# Designing a minibinder against a Methylobacteriaceae tail assembly chaperone

The surface covered by the binder consisted of two helices and their connecting loop on a tail assembly chaperone from Methylobacteriaceae. It offered small and hydrophobic side chains for packing, interspersed with acidic residues and arginines. The binder was a helical miniprotein of 94 residues.

Target sequence: MVAKKTEAGEKPAERAPVPALDLSAFDLQAEAERGATMPVLNPKTGAPTGATISVYGQDARGYRVTARRIADEIAANFDREPTDPDDALLLGRAREAAAAITGWDGIAVDGELVDCTTENAVEALRRYPWLADQVLTFIRSRGNFSAA

Starting binder sequence: MEEILKETLEELEKVLEKMPDLDEDEVEEILEEVKELLKEYEKTGSEEKVKEKMKKVFKAKVEAGSLGLLSLVFMKVAFGEVLKQIRKYRRKNR

Predicted starting complex, target first:
Amino acid sequence: MVAKKTEAGEKPAERAPVPALDLSAFDLQAEAERGATMPVLNPKTGAPTGATISVYGQDARGYRVTARRIADEIAANFDREPTDPDDALLLGRAREAAAAITGWDGIAVDGELVDCTTENAVEALRRYPWLADQVLTFIRSRGNFSAA
Amino acid sequence: MEEILKETLEELEKVLEKMPDLDEDEVEEILEEVKELLKEYEKTGSEEKVKEKMKKVFKAKVEAGSLGLLSLVFMKVAFGEVLKQIRKYRRKNR
Repeated sequence: MVAKKTEAGEKPAERAPVPALDLSAFDLQAEAERGATMPVLNPKTGAPTGATISVYGQDARGYRVTARRIADEIAANFDREPTDPDDALLLGRAREAAAAITGWDGIAVDGELVDCTTENAVEALRRYPWLADQVLTFIRSRGNFSAA
Repeated sequence: MEEILKETLEELEKVLEKMPDLDEDEVEEILEEVKELLKEYEKTGSEEKVKEKMKKVFKAKVEAGSLGLLSLVFMKVAFGEVLKQIRKYRRKNR
């Protein structure tokens, strides 16, 4: 009995591919660092207002750097920070959203355009928490940062 | 002292219901600090030593970078509740 060679050896047998997971397709930090521009929506109708806010995604180092600076300021002003839960939450959400903001266009308060600084963003988002909600929702969806 | 801890935690549960976005592990970390502050009061009898420890602990947590901004908000509120409960206890036990 000749030993039957069951393997036709010259071509490597292609096993059915388990598709390779190419991790570079999911560099979420790089996508978050590039950022995105969020349309500001009318809080009553959901329609775009024409105003925009540019933001990091939640995975971005730039977001973490700004958030760290804000945390340092809170610690430095410990005695002045609100302890009322409702006030503290409003300010906290405003700060968290502001930490992601890199720019905006078409934002005015009381009829005057406002420069995009973290301090101004905190004040605007605290006063208008519906806008903070839009920013937070936007930065938490990684699909918003998948653009080309 | 068990009564103070129980009452403090009951009030903080109400706060947590208003803050559903908080990380559970970070909340647990903060609640352990609340317990340590109450142990400090039990040991020293001093609201002022508790306040000093609060500032040191808060600064240390910020420096460690382990807590997000909303968790720091909760921590500040929780520390306020500790002081409120200590003051209530002192009035009862004069």

All structures, and all verdicts on whether a change strengthened, weakened or maintained binding, came from computation rather than measurement. Each round was built on and compared with the parent sequence, meaning the best design up to that point.

## D21Y/L69W

The pair D21Y/L69W was predicted to impair binding and was not kept. In a binder loop, Asp21 had formed salt bridges with target Arg93 and Arg140, whereas the uncharged tyrosine found no lasting partner. On binder helix 4, Leu69 had rested against target Ala67, Ile70, Ala71, Arg95 and Glu96. Tryptophan added a hydrogen bond to the backbone of target Gly92, but both it and binder Leu72 lost target Ala71. The missing charge pairs, the larger ring or both could have been responsible.

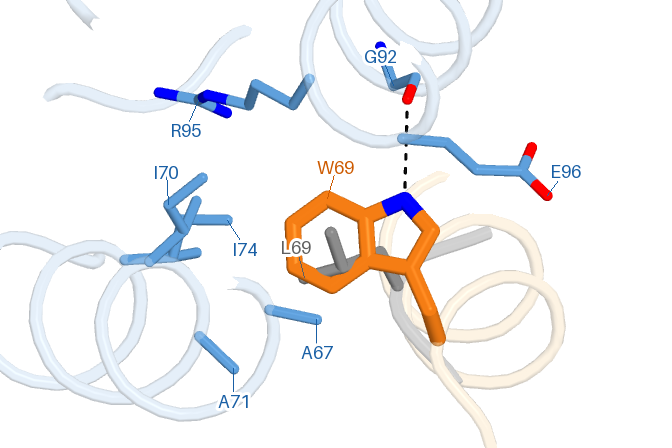
L69W is shown with the old side chain in gray, the new one in orange and target residues, including Ala67, Ile70, Ala71 and Gly92, in blue. The close-ups each come from a single predicted structure, whose polar contacts are dashed; the text goes by what most predictions agree on, which may be fewer bonds.

## E63R/L69Y

With E63R/L69Y, the modelled interface deteriorated, so the parent sequence stayed. Glu63 on binder helix 3 had made a backbone hydrogen bond to target Arg68. Arginine made no persistent contact, possibly because like charges repel. Binder Tyr69 retained only target Ala67 and Glu96 from the leucine's partners, and binder Val62 and Leu70 also lost some packing. The effects of the two changes could not be separated.

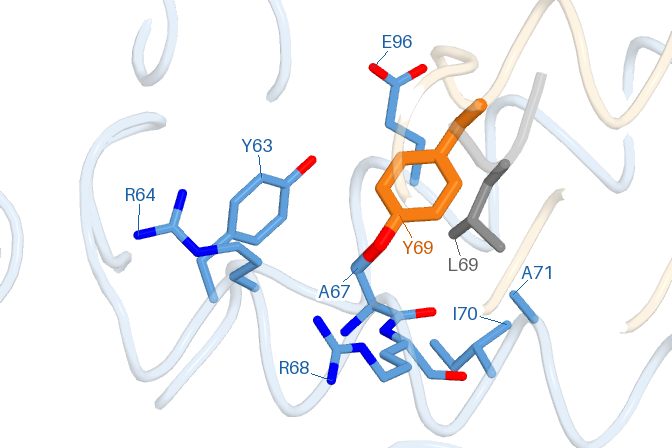
L69Y is shown near target Ala67, Arg68, Ile70, Ala71 and Glu96.

## L69Q/L70W

L69Q/L70W, at adjacent positions on binder helix 4, ranked about level with the parent sequence and was not adopted. Binder Gln69 only grazed the patch that leucine had covered. Binder Trp70 kept the old leucine's packing against target Gly92 and Arg93, reached target Leu89, and hydrogen-bonded to target Glu96 instead of simply lying against it. A gain at position 70 may have offset a loss at 69, although neither change was tested alone.

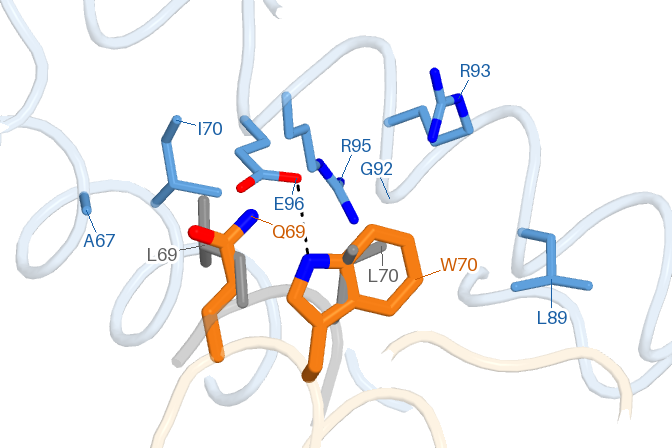
L69Q/L70W is shown with target Ala67, Ile70, Leu89, Gly92, Arg93 and Glu96.

## T8I

Predicted binding was essentially unchanged by T8I, which was left behind. Neither threonine nor isoleucine at this site on binder helix 1 touched the target consistently, so the added hydrophobic surface apparently had nothing to engage across the interface.

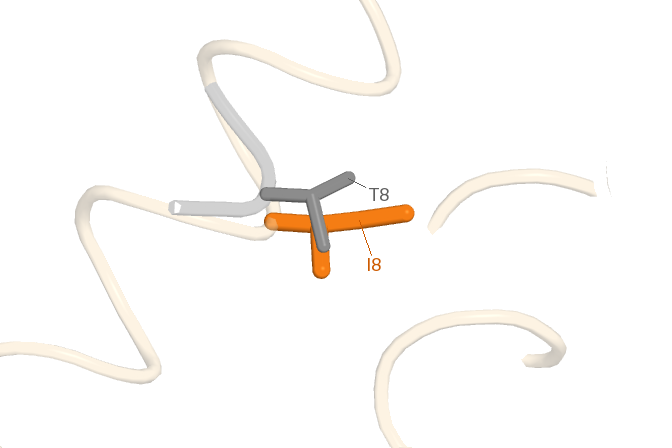
T8I is shown with no target residue near enough to be drawn.

## K55G

K55G was predicted to destabilize the complex and was dropped. Lys55 on binder helix 3 had lain against target Phe78 and formed a salt bridge with target Asp79, a dual role suited to a long hydrocarbon chain with a charged tip. Glycine lost the salt bridge and nearly all of the packing. Its flexibility may also have weakened the helix.

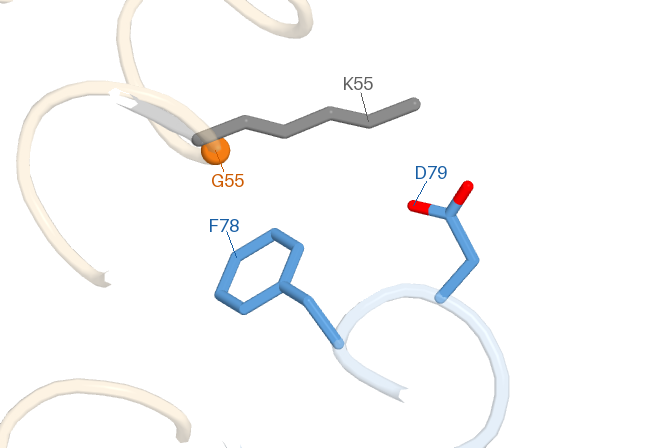
K55G is shown beside target Phe78 and Asp79.

## M54E

The modelled interface improved with M54E, which entered the parent sequence. At this position on binder helix 3, methionine and glutamate alike only brushed target Phe78. Elsewhere, binder Asp21 gained packing against target Arg140, while binder Val62 lost target Asp72 and binder Phe79 lost target Phe78. These contacts did not explain the improvement.

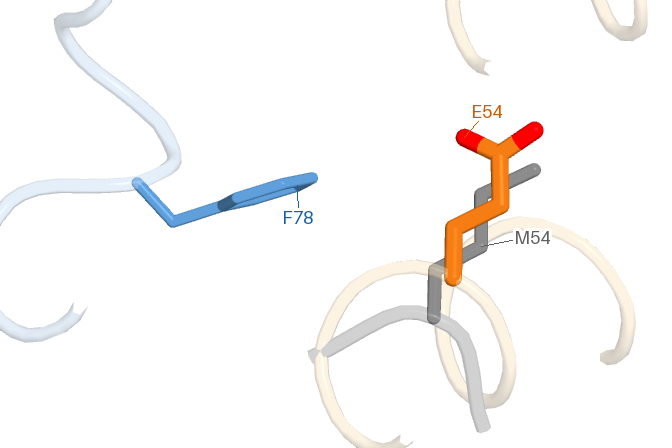
M54E is shown beside target Phe78.

## K51Y/K76R

K51Y/K76R was predicted to stabilize the complex, and both changes were carried forward. Lys51 on binder helix 3 had lacked a regular partner, but tyrosine lay against target Phe78 and hydrogen-bonded to target Asp79. On binder helix 4, Arg76 preserved the lysine's contacts with target Phe78 and Glu81, reached target Thr83 and made a hydrogen bond to the backbone of target Phe78.

Binder Val77 and Phe79 regained packing nearby, although binder Lys55 lost its salt bridge. Both new side chains combine a flat surface with hydrogen-bonding groups, which plausibly suited an aromatic target residue surrounded by oxygen atoms. How much each contributed remained unknown.

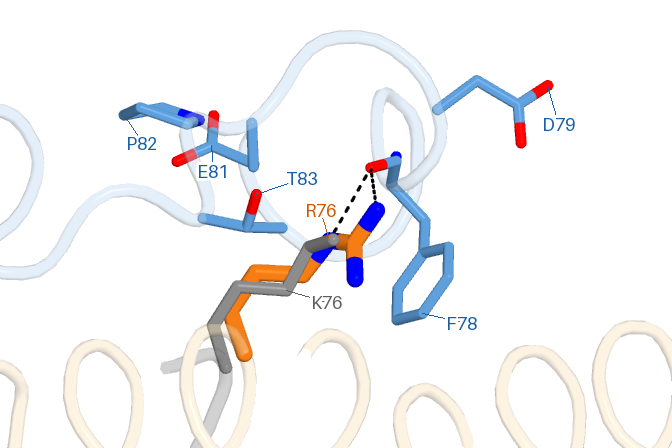
K76R is shown with target Phe78, Asp79, Glu81, Pro82 and Thr83.

## F58W/V62P

F58W/V62P, on binder helix 3, ranked far lower than the parent sequence and was discarded. Binder Trp58 covered target Ile74, Ala75 and Phe78, as phenylalanine had. Binder Val62 had sat against target Ala71, Asp72 and Ala75, but proline scarcely reached that surface, and the backbone hydrogen bond from neighboring binder Glu63 to target Arg68 disappeared. Proline lacks the amide hydrogen used in helical bonding, so a distorted helix was a likely cause, though a cost from tryptophan could not be excluded.

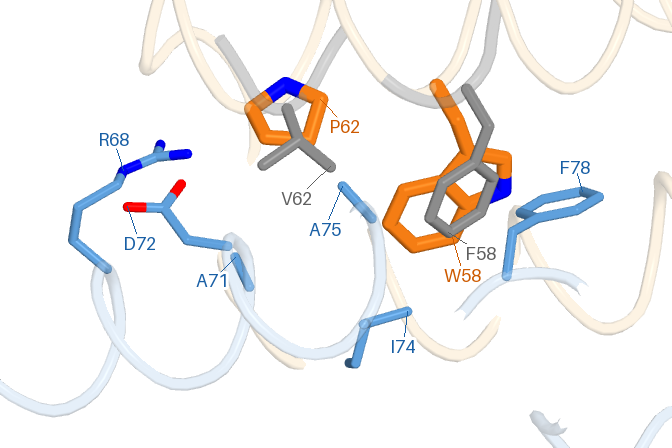
F58W/V62P is shown against target Ala71, Asp72, Ile74, Ala75 and Phe78.

## K18H/E54V

Together, K18H/E54V were predicted to impair binding, and neither was retained. Lys18 on binder helix 1 had formed a salt bridge with target Asp86. Histidine, shorter and mostly uncharged, made only glancing contact with target Asp86 and Leu89. Binder Val54 rested on target Phe78, as Glu54 by now did in the parent sequence, but binder Tyr51 and Phe79 lost their hold on that ring. The broken salt bridge was one plausible cause, and removal of the previously favorable glutamate was another.

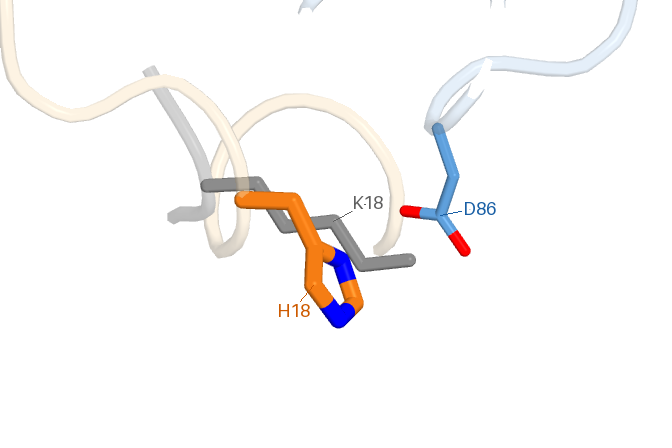
K18H is shown beside target Asp86.

## F58L/V77A

The variant carrying F58L/V77A ranked lower, leaving the parent sequence in place. On binder helix 3, Leu58 still met target Ala75 and Phe78 but no longer reached target Ile74. On helix 4, Val77 had been seated against target Thr83 and Pro85, whereas alanine only skimmed target Thr83 and Ala88. Both changes removed hydrophobic bulk, and a new contact between binder Val73 and target Gly92 apparently did not compensate.

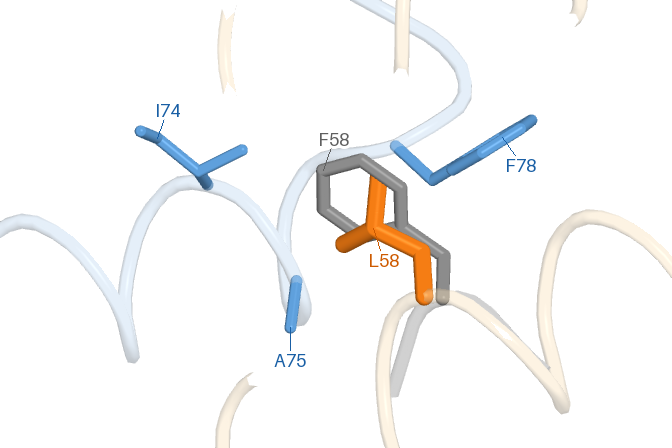
F58L is shown with target Ile74, Ala75 and Phe78.

## L70Q/V73G

L70Q/V73G was predicted to improve binding greatly, and the pair joined the parent sequence. On binder helix 4, Leu70 had at this stage packed only against target Glu96. Glutamine hydrogen-bonded to that residue and lay along target Gly92 and Arg93. Binder Gly73 gave up most of the valine's contact with target Ala88, while Met19 in the binder loop gained target Pro85 and Ala88.

A polar amide may have suited the charged surroundings, and removing the valine may have made room for the methionine. Since the changes came together, neither could be credited alone.

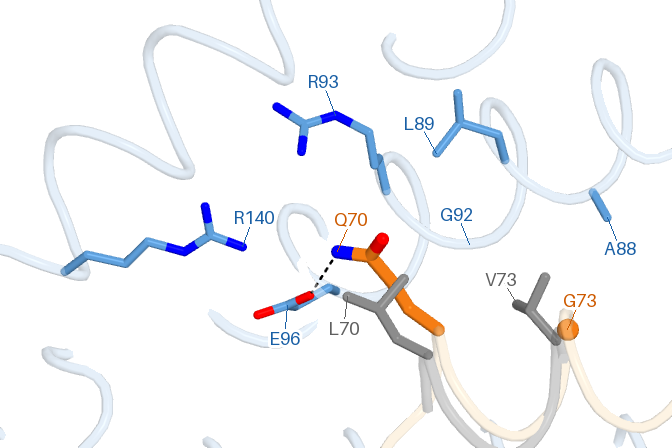
L70Q/V73G is shown with target Ala88, Leu89, Gly92, Arg93 and Glu96.

## E63L

The modelled interface deteriorated sharply with E63L, which was rejected. On binder helix 3, both glutamate and leucine had only marginal contact with target Arg68. Farther away, binder Gln70 lost its hydrogen bond to target Glu96 and binder Met19 lost target Pro85, although binder Leu69 gained contact with target Glu96. The glutamate may have helped position the binder through longer-range attraction to the arginine, but its direct contacts did not account for so large an effect.

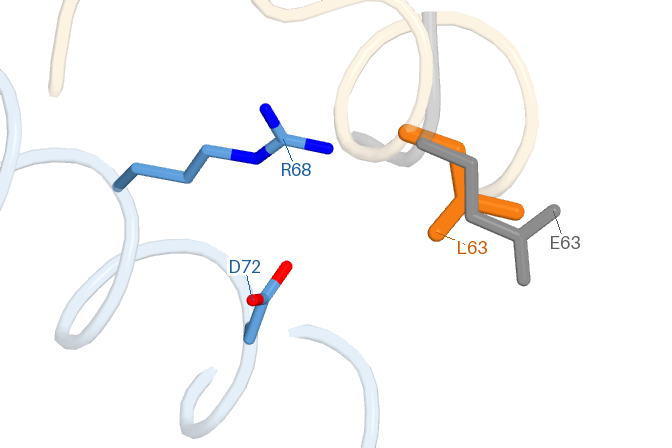
E63L is shown near target Arg68 and Asp72.

## A64E

A64E made no appreciable difference to predicted binding and was not taken forward. Ala64 on binder helix 3 had no sustained contact with the target, and glutamate came only to the edge of target Arg68. The opposite charges formed no salt bridge, consistent with a peripheral position.

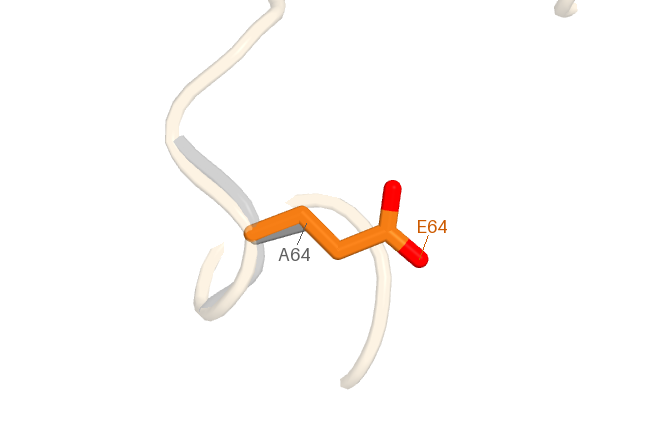
A64E is shown with no target residue within drawing distance.

## A64I/F79S

With A64I/F79S, the design ranked about the same, and the parent sequence was kept. Binder Ile64 just brushed target Arg68, which alanine had not engaged. On binder helix 4, Ser79 surrendered most of the phenylalanine's packing against target Phe78, while binder Lys55 recovered its salt bridge with target Asp79. Either the aromatic contact mattered little or its loss was offset.

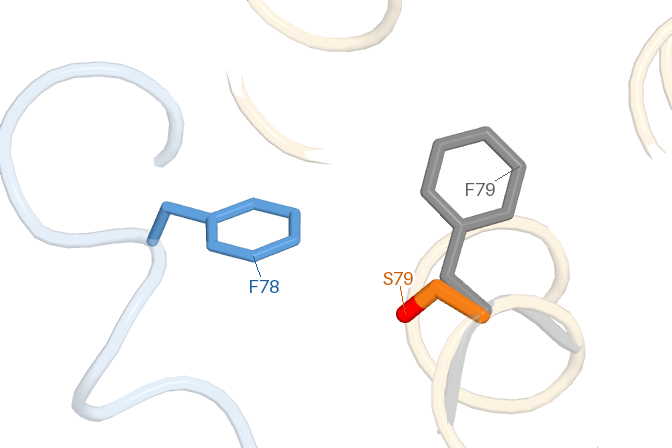
F79S is shown beside target Phe78.

## E54M/L69W

E54M/L69W was predicted to destabilize the complex and was set aside. Binder Met54 lay against target Phe78 as glutamate had. Compared with leucine, binder Trp69 lost target Ala71 but added target Ile74, Gly92 and Glu96. Binder Lys18 and Gln70 also gained contacts, yet binder Asp21 lost its salt bridge to target Arg140, binder Met19 lost target Leu89, and binder Phe58 lost target Ala75.

The large ring may have shifted the binder at the expense of established interactions. However, this round also reversed the favorable M54E, so the decline could not be assigned to tryptophan alone.

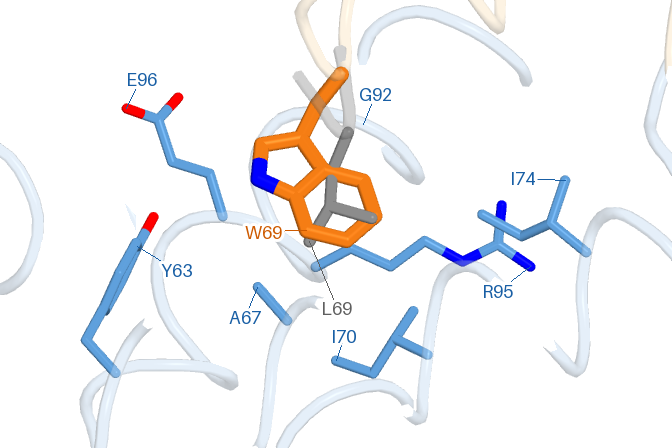
L69W is shown among target Ala67, Ile70, Ile74, Gly92, Arg95 and Glu96.

## K51Y/M54E/L70Q/V73G/K76R

The best design overall carried K51Y/M54E/L70Q/V73G/K76R. It ranked far higher than the starting design, and its interface was predicted with confidence.

Final binder sequence: MEEILKETLEELEKVLEKMPDLDEDEVEEILEEVKELLKEYEKTGSEEKVYEKEKKVFKAKVEAGSLGLQSLGFMRVAFGEVLKQIRKYRRKNR

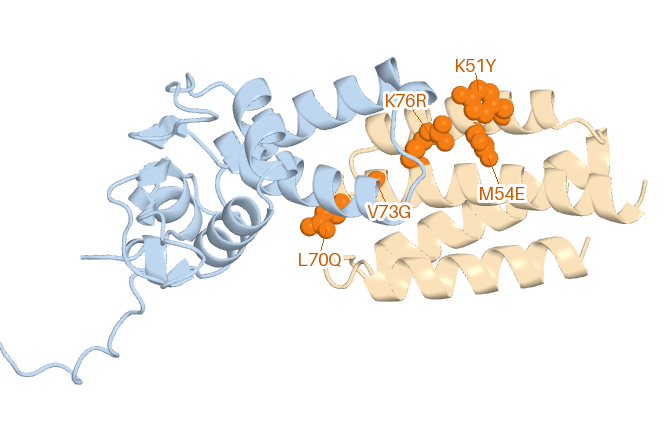
The whole final complex is shown with the target in pale blue, the binder in pale orange and the side chains that differ from the start as orange spheres.

## What this target wants from a binder

The predictions favored surrounding target Phe78 with aromatic and long side chains, supplied by binder Tyr51, Glu54, Lys55, Phe58 and Arg76. The tyrosine and arginine, introduced together, also provided hydrogen bonds, while binder Phe79 appeared more dispensable. Binder Phe58, Val62, Leu69 and Leu72 gave hydrophobic cover to the target helix between Ala67 and Ala75, and binder Val15, Met19 and Val77 gathered around target Pro85.

Along the other target helix, the models preferred polar Gln70 combined with tiny Gly73 on the binder. They also favored complementary charges, with binder Lys18 facing target Asp86 and binder Asp21 facing target Arg93 and Arg140. Glutamate ranked above methionine at binder position 54 and far above leucine at 63, although direct contacts explained neither preference.

The predictions argued against glycine at binder position 55 and leucine at 63. On the less direct evidence of paired changes, they also disfavored proline within helix 3, large aromatic rings at 69, smaller side chains at 58 and 77, and loss of the charges at 18 and 21.